Designing a nanobody against LlR18A

A phenylalanine on a helix of the plant protein LlR18A offered a flat, nonpolar ring at the site studied here, near a loop and a stretch of β-sheet. Every structure and every shift in binding described below came from computation, not experiment.

Target sequence: MGIFAFENEQSSTVAPAKLYKALTKDSDEIVPKVIEPIQSVEIVEGNGGPGTIKKIIAIHDGHTSFVLHKLDAIDEANLTYNYSIIGGEGLDESLEKISYESKILPGPDGGSIGKINVKFHTKGDVLSETVRDQAKFKGLGLFKAIEGYVLAHPDY

Starting nanobody: QVQLVESGGGLVQAGGSLRLACIASGRSLSGLPIAWFRQAPGKEREFVAAIWWSVDVTYYGESVKGRFTISRDNAKNTVYLQMNRLKPEDTAVYFCAAHHWLGNNLYDYRHIRFWGQGTQVTVSS

Here is the predicted structure of the unmutated complex.
């Protein structure tokens, strides 16, 4: 079992509080609108605070699949949000979980700088570059899709 | 219903370049990656590259990284694959596909429903 940590930084023209709200509080509403196969998000354990487990359900070509997200920690005053992917088809078989520690800071011209520390918890002692890079591809795509929703809805 | 149509294949000498196009029509592809796969005679389909339909986020197979570039023009409903420094090993039928979102392996082509008919690329030495 190993832990492999990577940091990433992403800028956005969306203001910090708005971006945080879209990525956290409103993500369950936004994600099904921007990721066509995703049908629903269900709380399967917890009340919305730390320890809450959500099941994200997708249907594609008649096949139902899911991913399990656990909320690890939240601090709205400091715009931090930590969560983990702990199961389902979105978690590669070589991984126990993927943990995300994120914080949103003010950026230039009223925008944001998002910082994220990604930890891959491996079953073995090695992290595959393919597994890392495919998770990064999915994560960045999802971030950009949610950002795009906010930018396309000026009254948000 | 999605339709995908590839074009741009042909015969080229090693070291040369080709640009493939994948024209999509039908329902929205929002939130789905569009991918290129290729199949050489007697081999399984191999993942080449993928791009999100809505954003410029890309991923490349190891054998093509640094030589191939995937891009999109959503105004034309088209995804492109620019193939540079071609090698005889790149000879294959190239297929455009709409990948599924929740798969944990972009290389897994068996769950993909929407494929183009393919375009032949032949690289001579």
């Amino acid at each position: 079992m190993g832990i492999f940590a990577f940091e990433n930084e992403q800028s956005s023209t969306v203001a910090p509080a708005k971006l945080y709200k879209a990525l956290t509080k409103d993500s369950d509403e936004i994600v099904p609108k921007v990721i066509e196969p995703i049908q629903s998000v269900e709380i399967v354990e917890g009340n919305g605070g730390p320890g809450t487990i959500k099941k994200i359900i997708a249907i594609h070509d008649g096949h139902t699949s899911f991913v399990l997200h656990k909320l690890d920690a939240i601090d709205e005053a400091n715009l931090t949000y930590n969560y983990s992917i702990i199961g389902g088809e979105g978690l590669d078989e070589s991984l126990e979980k993927i943990s995300y520690e994120s914080k949103i800071l003010p950026g230039p011209d009223g925008g944001s700088i998002g910082k994220i520390n990604v930890k891959f918890h491996t079953k073995g002692d090695v992290l595959s570059e393919t597994v890392r890079d495919q998770a990064k591809f999915k994560g960045l795509g999802l971030f950009k899709a949610i950002e795009g929703y906010v930018l396309a809805h000026p009254d948000y | 219903q999605v339709q995908l149509v590839e074009s741009g294949g042909g015969l080229v000498q090693a070291g040369g370049s080709l640009r493939l196009a994948c024209i999509a029509s039908g329902r929205s592809l929002s939130g789905l990656p569009i991918a290129w796969f290729r199949q050489a005679p007697g081999k399984e389909r191999e993942f080449v590259a993928a791009i999100w339909w809505s954003v410029d986020v890309t991923y490349y197979g190891e054998s093509v990284k640094g030589r191939f570039t995937i891009s999109r023009d959503n105004a034309k409903n088209t995804v492109y694959l620019q193939m540079n420094r071609l090698k005889p090993e790149d000879t294959a039928v190239y297929f455009c596909a709409a990948h599924h979102w929740l798969g944990n392996n972009l290389y897994d082509y068996r769950h993909i429903r929407f494929w183009g008919q393919g375009t032949q690329v032949t690289v001579s030495s």

Numbering runs sequentially along each chain rather than following an antibody scheme. The phenylalanine was target F137. Mutations were always in the binder, and each candidate was built from and compared with the reference, the best design up to that point.

The first candidate combined P33I in CDR1 with H100D in CDR3. Binder P33 had rested on target F137, and H100 on target H60. It scored above the starting design and became the reference. Both new residues kept those partners, while binder A50 also reached F137. Isoleucine may cover the ring better, and aspartate may suit a neighbouring histidine, but their contributions could not be separated.

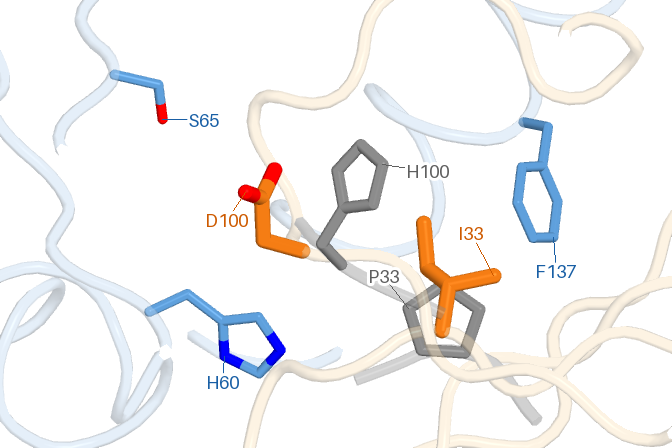
H100D and P33I near target H60, S65 and F137, with old side chains gray, new ones orange and target residues blue. These views use one predicted model apiece and draw its polar contacts as dashes; only those that persist from model to model count as bonds in the text.

Next came S54A in CDR2 and R113K in CDR3. S54 had grazed target V34, and R113 had no stable partner in this reference. The pair was predicted to diminish binding. A54 made no lasting contact and K113 only brushed target H63. CDR1 also lost contacts with target V34 and E36, which may explain the decline.

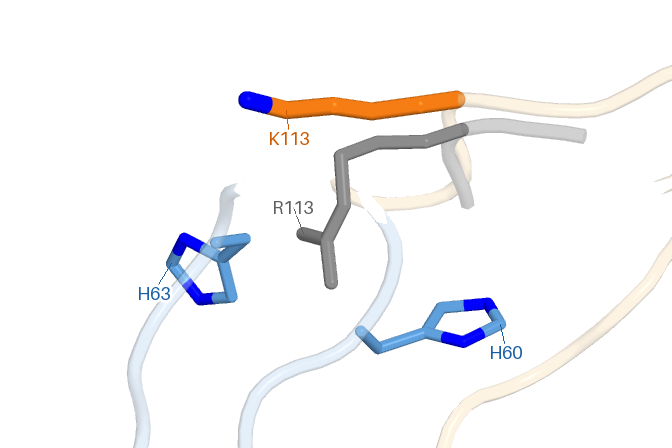
R113K beside target H60 and H63.

I33F was then paired with I51D in CDR2. I33 had lain against target F137, which I51 scarcely reached. This candidate scored far below the reference, and no reliable binding arrangement emerged. Position 51 usually points into a nanobody's core, so a buried charge was a plausible cause, though the bulkier F33 could also have interfered.

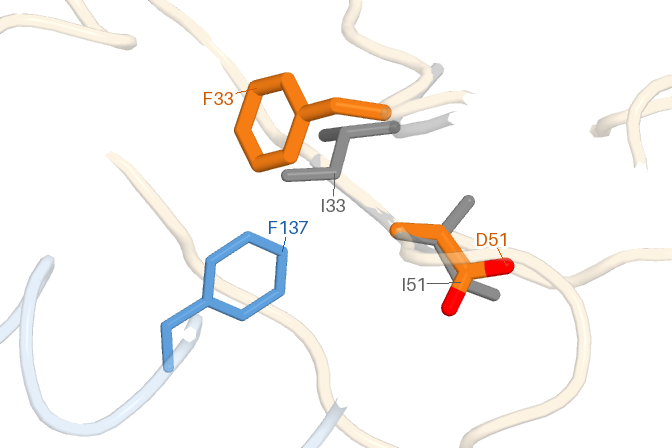
I33F and I51D near target F137, with the variant overlaid on the earlier design's pose.

Another candidate joined I51D to Y59R and F114Y. Besides I51's glancing contact with target F137, Y59 had covered target D133, Q134 and F137, and F114 had met target H60 and D61. Predicted binding fell sharply, again without a trustworthy model of the complex. The recurrence cast suspicion on D51, although it was never tested alone.

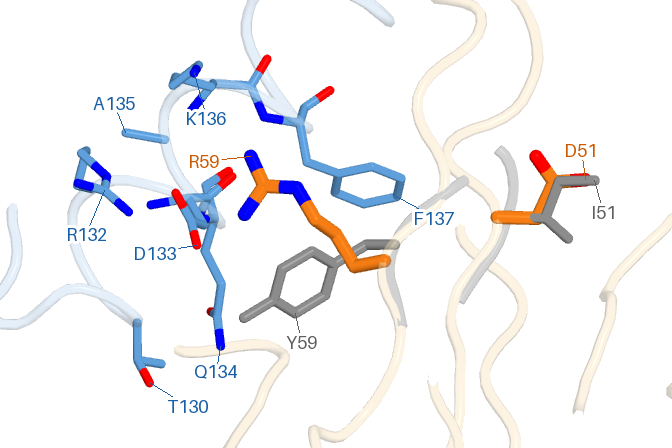
Y59R and I51D near target D133, Q134 and F137, with the variant overlaid on the earlier design's pose.

I51V and V57T both altered CDR2, where I51 sat at the edge of target F137 and V57 lay along target F137, L140, G141 and K144. The result scored below the reference. V51 still grazed the ring, but T57 lost G141 and K144. Threonine resembles valine in shape, so its hydroxyl may have been a poor match for this largely nonpolar helix face.

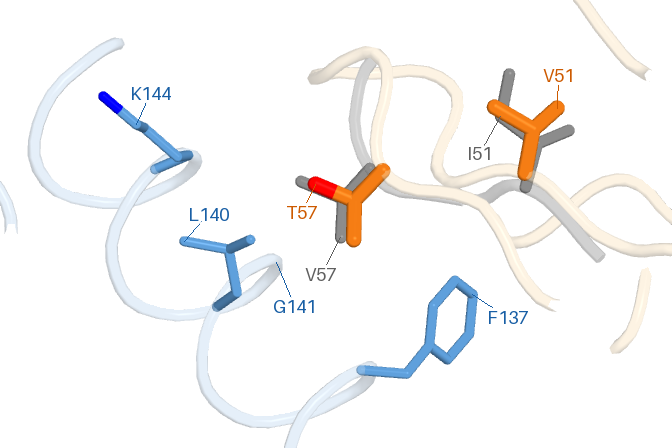
V57T and I51V near target F137, L140, G141 and K144.

In CDR3, L102S was tried with R113K. L102 had leaned on target A58, S65, F66 and V67 in the sheet, whereas R113 lacked a steady contact. Together they were predicted to diminish binding. K113 reached target D61, and S102 hydrogen-bonded to S65 but gave up leucine's packing. The new bond probably could not repay the lost nonpolar burial.

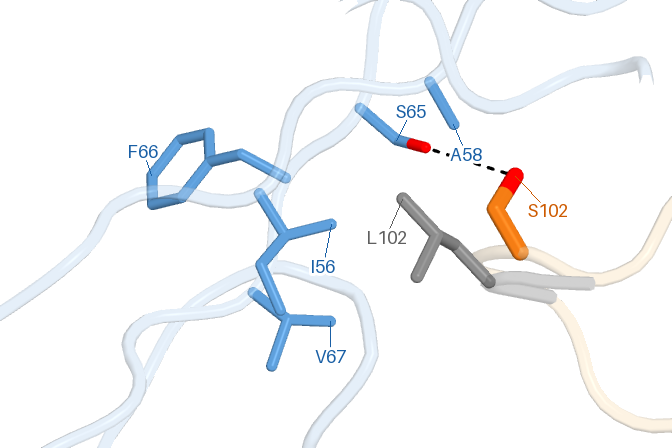
L102S against target I56, A58, S65, F66 and V67.

I33S, L102I and N104H followed. I33 had touched target F137 and L102 the sheet, while N104 had nestled against the target loop from E89 to D92, hydrogen-bonding to L91 and also to K138. The candidate came in below the reference. S33 still met F137, but I102 kept only A58, and H104 merely skimmed K138. Isoleucine branches close to the backbone, which may have restricted its reach across the sheet.

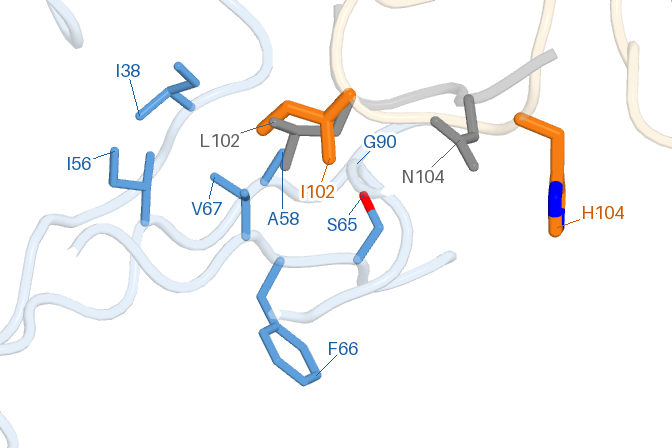
L102I and N104H near target I38, A58, S65, V67 and G90.

W52H in CDR2 came with L106I in CDR3. W52 had packed against target I35, F137, K138 and G141 and hydrogen-bonded to the F137 backbone; L106 had contacted target Q134 and F137. A large drop in binding was predicted. I106 preserved leucine's contacts, whereas H52 kept the hydrogen bond but lost I35 and K138. Tryptophan's broad ring was therefore the likelier loss, since histidine could not span the same surface.

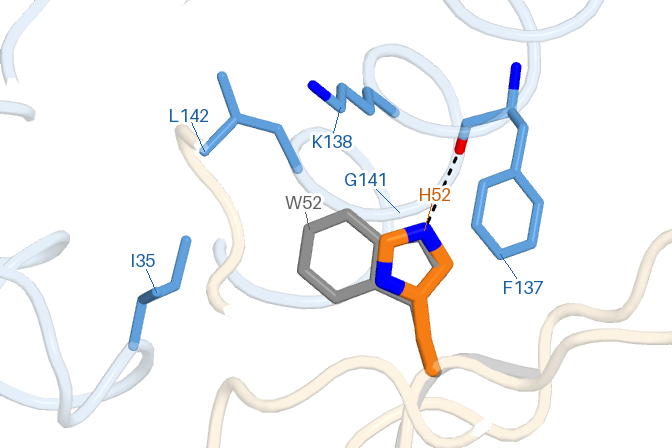
W52H among target I35, F137, K138, G141 and L142.

The next candidate carried S30P, V57A and Y59F. S30 had hydrogen-bonded to the backbone of target V34 and E36, while V57 and Y59 had flanked target F137 along the helix. It scored below the reference. P30, lacking both a hydroxyl and a backbone NH, made neither bond. A57 retained only target L140, and F59 lost target Q134. Any of these losses could have mattered.

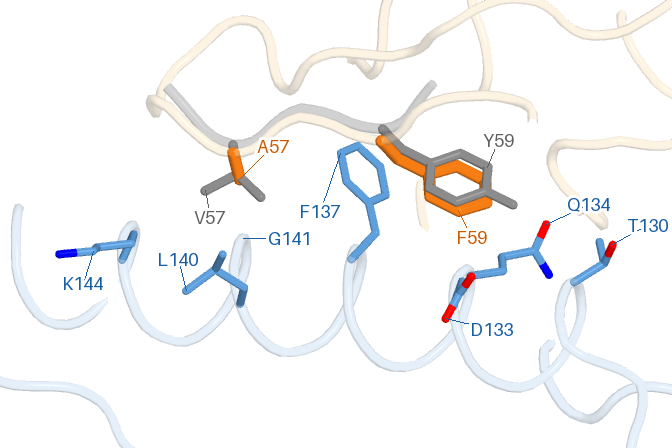
Y59F and V57A along target D133, Q134, F137, L140 and K144.

S30N, L102F and N104S were introduced together. S30 had bonded to target V34 and E36, L102 had rested on the sheet, and N104 had held the target loop around L91. This combination was predicted to boost binding and became the reference. N30 kept the backbone bond to E36, and S104 let go of the loop. F102 retained leucine's partners and added target I38 and I56. Fuller coverage of this nonpolar patch was the likeliest benefit, consistent with the serine and isoleucine results, though F102 was not isolated.

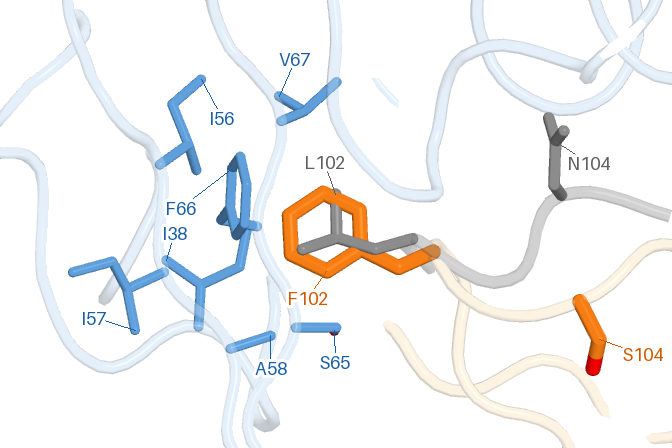
L102F and N104S near target I38, I56, A58, S65, F66 and V67.

I33V was combined with R113H. I33 had pressed on target F137, and R113 by now lay against target H60 and D61. The score fell below the reference. V33 still touched the ring, while H113 had no persistent partner. The smaller valine may have covered F137 less well, but the cause remained uncertain.

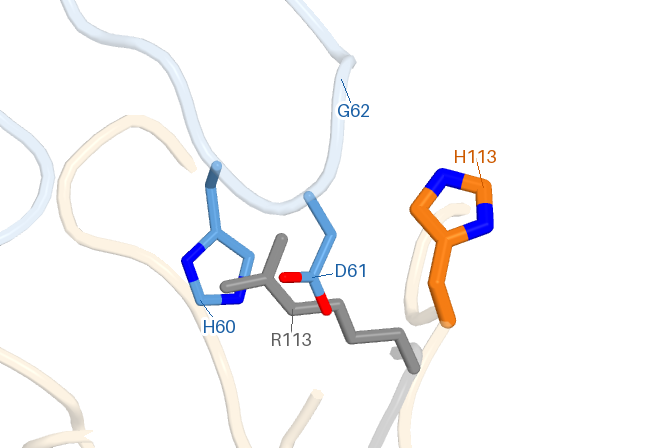
R113H beside target H60, D61 and G62.

R113D, on its own, reversed the charge of the arginine lying on target H60 and D61. It scored about level with the reference, which was kept. D113 instead touched and hydrogen-bonded to target H63. Positive charge was apparently dispensable here, even near an acidic target residue.

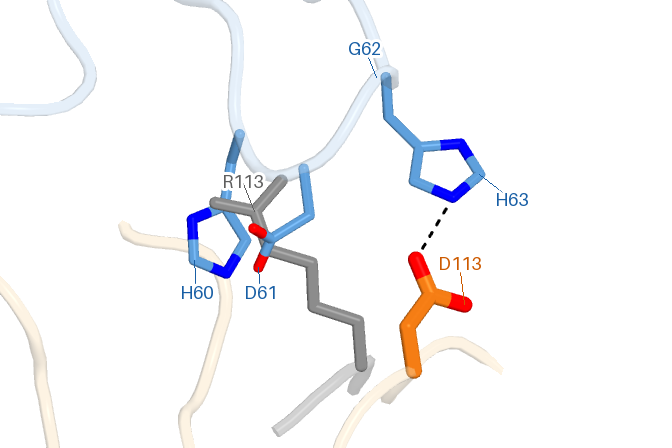
R113D beside target H60, D61 and H63.

S28P, Y59D and G103I spanned all three CDRs. S28 had touched target E36, Y59 target D133, Q134 and F137, and G103, only lightly, target K138. The mutations were predicted to diminish binding. P28 kept its contact and I103 made a backbone hydrogen bond to K138, but D59 held only F137. Replacing a broad ring with a short acid near D133 was a plausible cost.

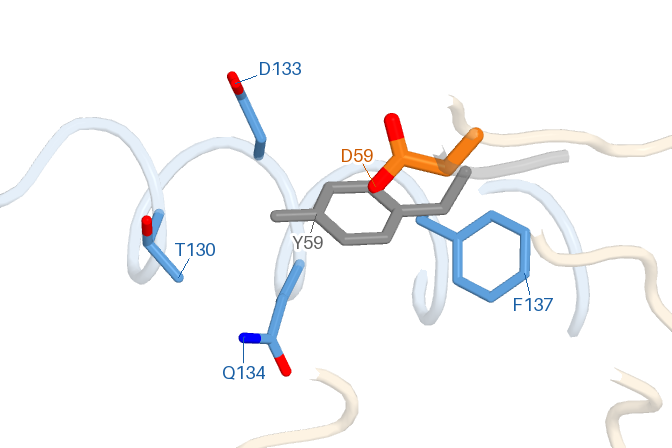
Y59D near target T130, D133, Q134 and F137.

N30M changed a residue whose backbone had bonded to that of target E36. Predicted binding was essentially unchanged, and the reference stayed. M30 preserved the bond and added packing on target V34. A bond between backbones can survive many side-chain changes, which would explain why methionine was tolerated when the proline-containing candidate had fared worse.

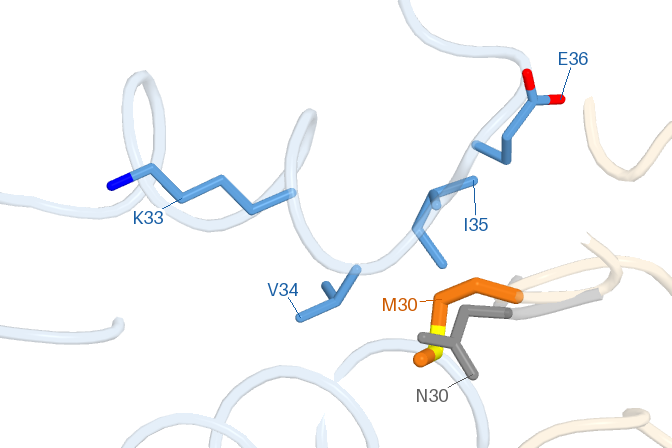
N30M alongside target V34, I35 and E36.

D100S and R113E were tried where D100 had met target H60, and R113 both H60 and D61. This candidate roughly matched the reference and was not carried forward. S100 still touched H60. E113 hydrogen-bonded to target H63 but sat close to the like-charged D61. Either these effects cancelled or neither position depended much on charge.

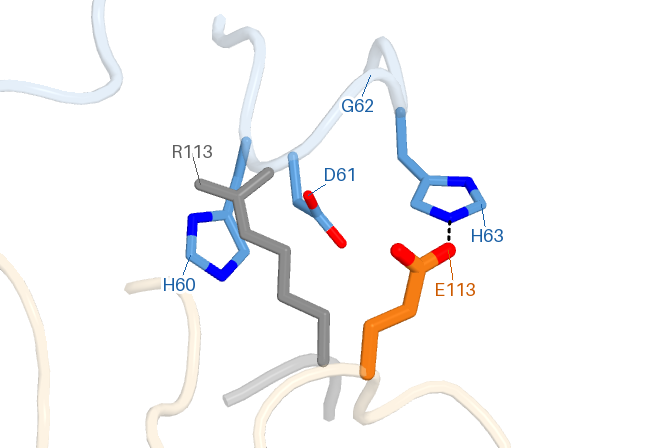
R113E beside target H60, D61 and H63.

H99L altered a residue at the base of CDR3 that had no stable contact with the target. It scored above the reference and replaced it. L99 made no steady contact either, but binder L32 gained target H60, D100 gained P37 and Y107 gained Q134, while W101 lost I35. Leucine may have helped position the loops from within the nanobody; direct contacts did not explain the gain.

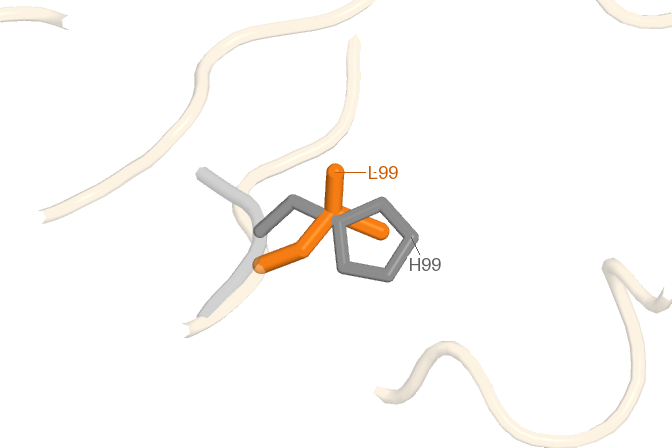
H99L, with no target residue close enough to be drawn.

Y59G was paired with F114W. Y59 had lain across target D133, Q134 and F137, and F114 against target H60 and D61. The candidate scored below the reference. G59 hardly reached F137, and W114 kept only D61. Removing the tyrosine ring probably uncovered the helix, although the lost H60 contact may also have counted.

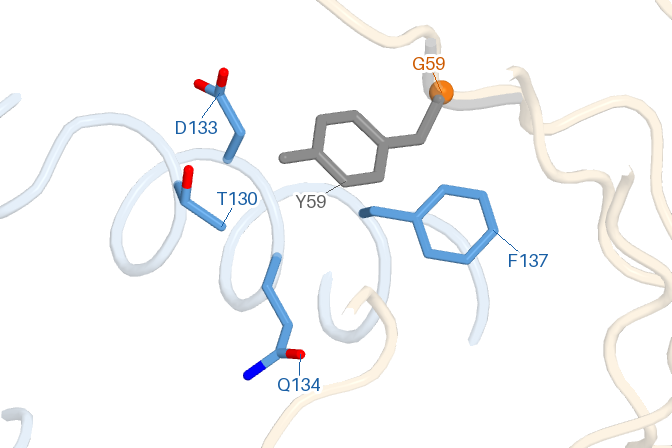
Y59G near target T130, D133, Q134 and F137.

The best design overall was thus the H99L candidate, carrying S30N, P33I, H99L, H100D, L102F and N104S. It scored far above the start, with a confidently modelled interface.

Final nanobody: QVQLVESGGGLVQAGGSLRLACIASGRSLNGLIIAWFRQAPGKEREFVAAIWWSVDVTYYGESVKGRFTISRDNAKNTVYLQMNRLKPEDTAVYFCAALDWFGSNLYDYRHIRFWGQGTQVTVSS

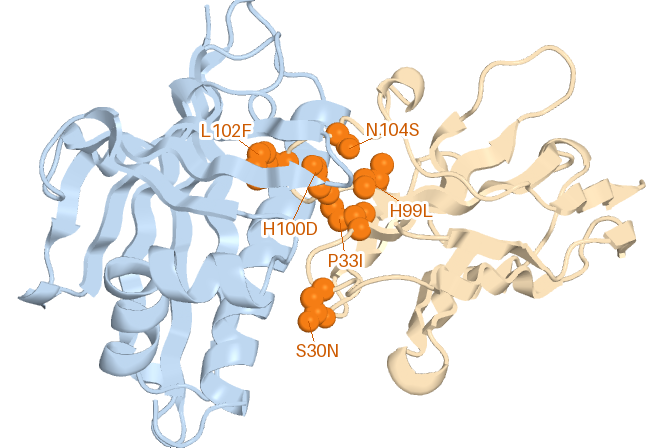
The whole final complex, with the target pale blue, the binder pale orange and side chains that differ from the start as orange spheres.

The predictions favored a binder that covered two largely nonpolar surfaces of LlR18A. Around target F137, they favored isoleucine at binder position 33, tryptophan at 52, valine at 57 and tyrosine at 59. On the patch formed by target I38, I56, A58 and V67, they favored phenylalanine at 102. Leucine at 99 appeared to help indirectly, the one gain traced to a single mutation. Position 30 accepted different side chains that preserved its backbone bond to target E36, and 113 tolerated either charge. Most other preferences were inferred from combined mutations, but they argued against aspartate at 51, proline at 30, and smaller or more polar replacements at 33, 52, 57, 59 and 102, even when a hydrogen bond was kept or gained.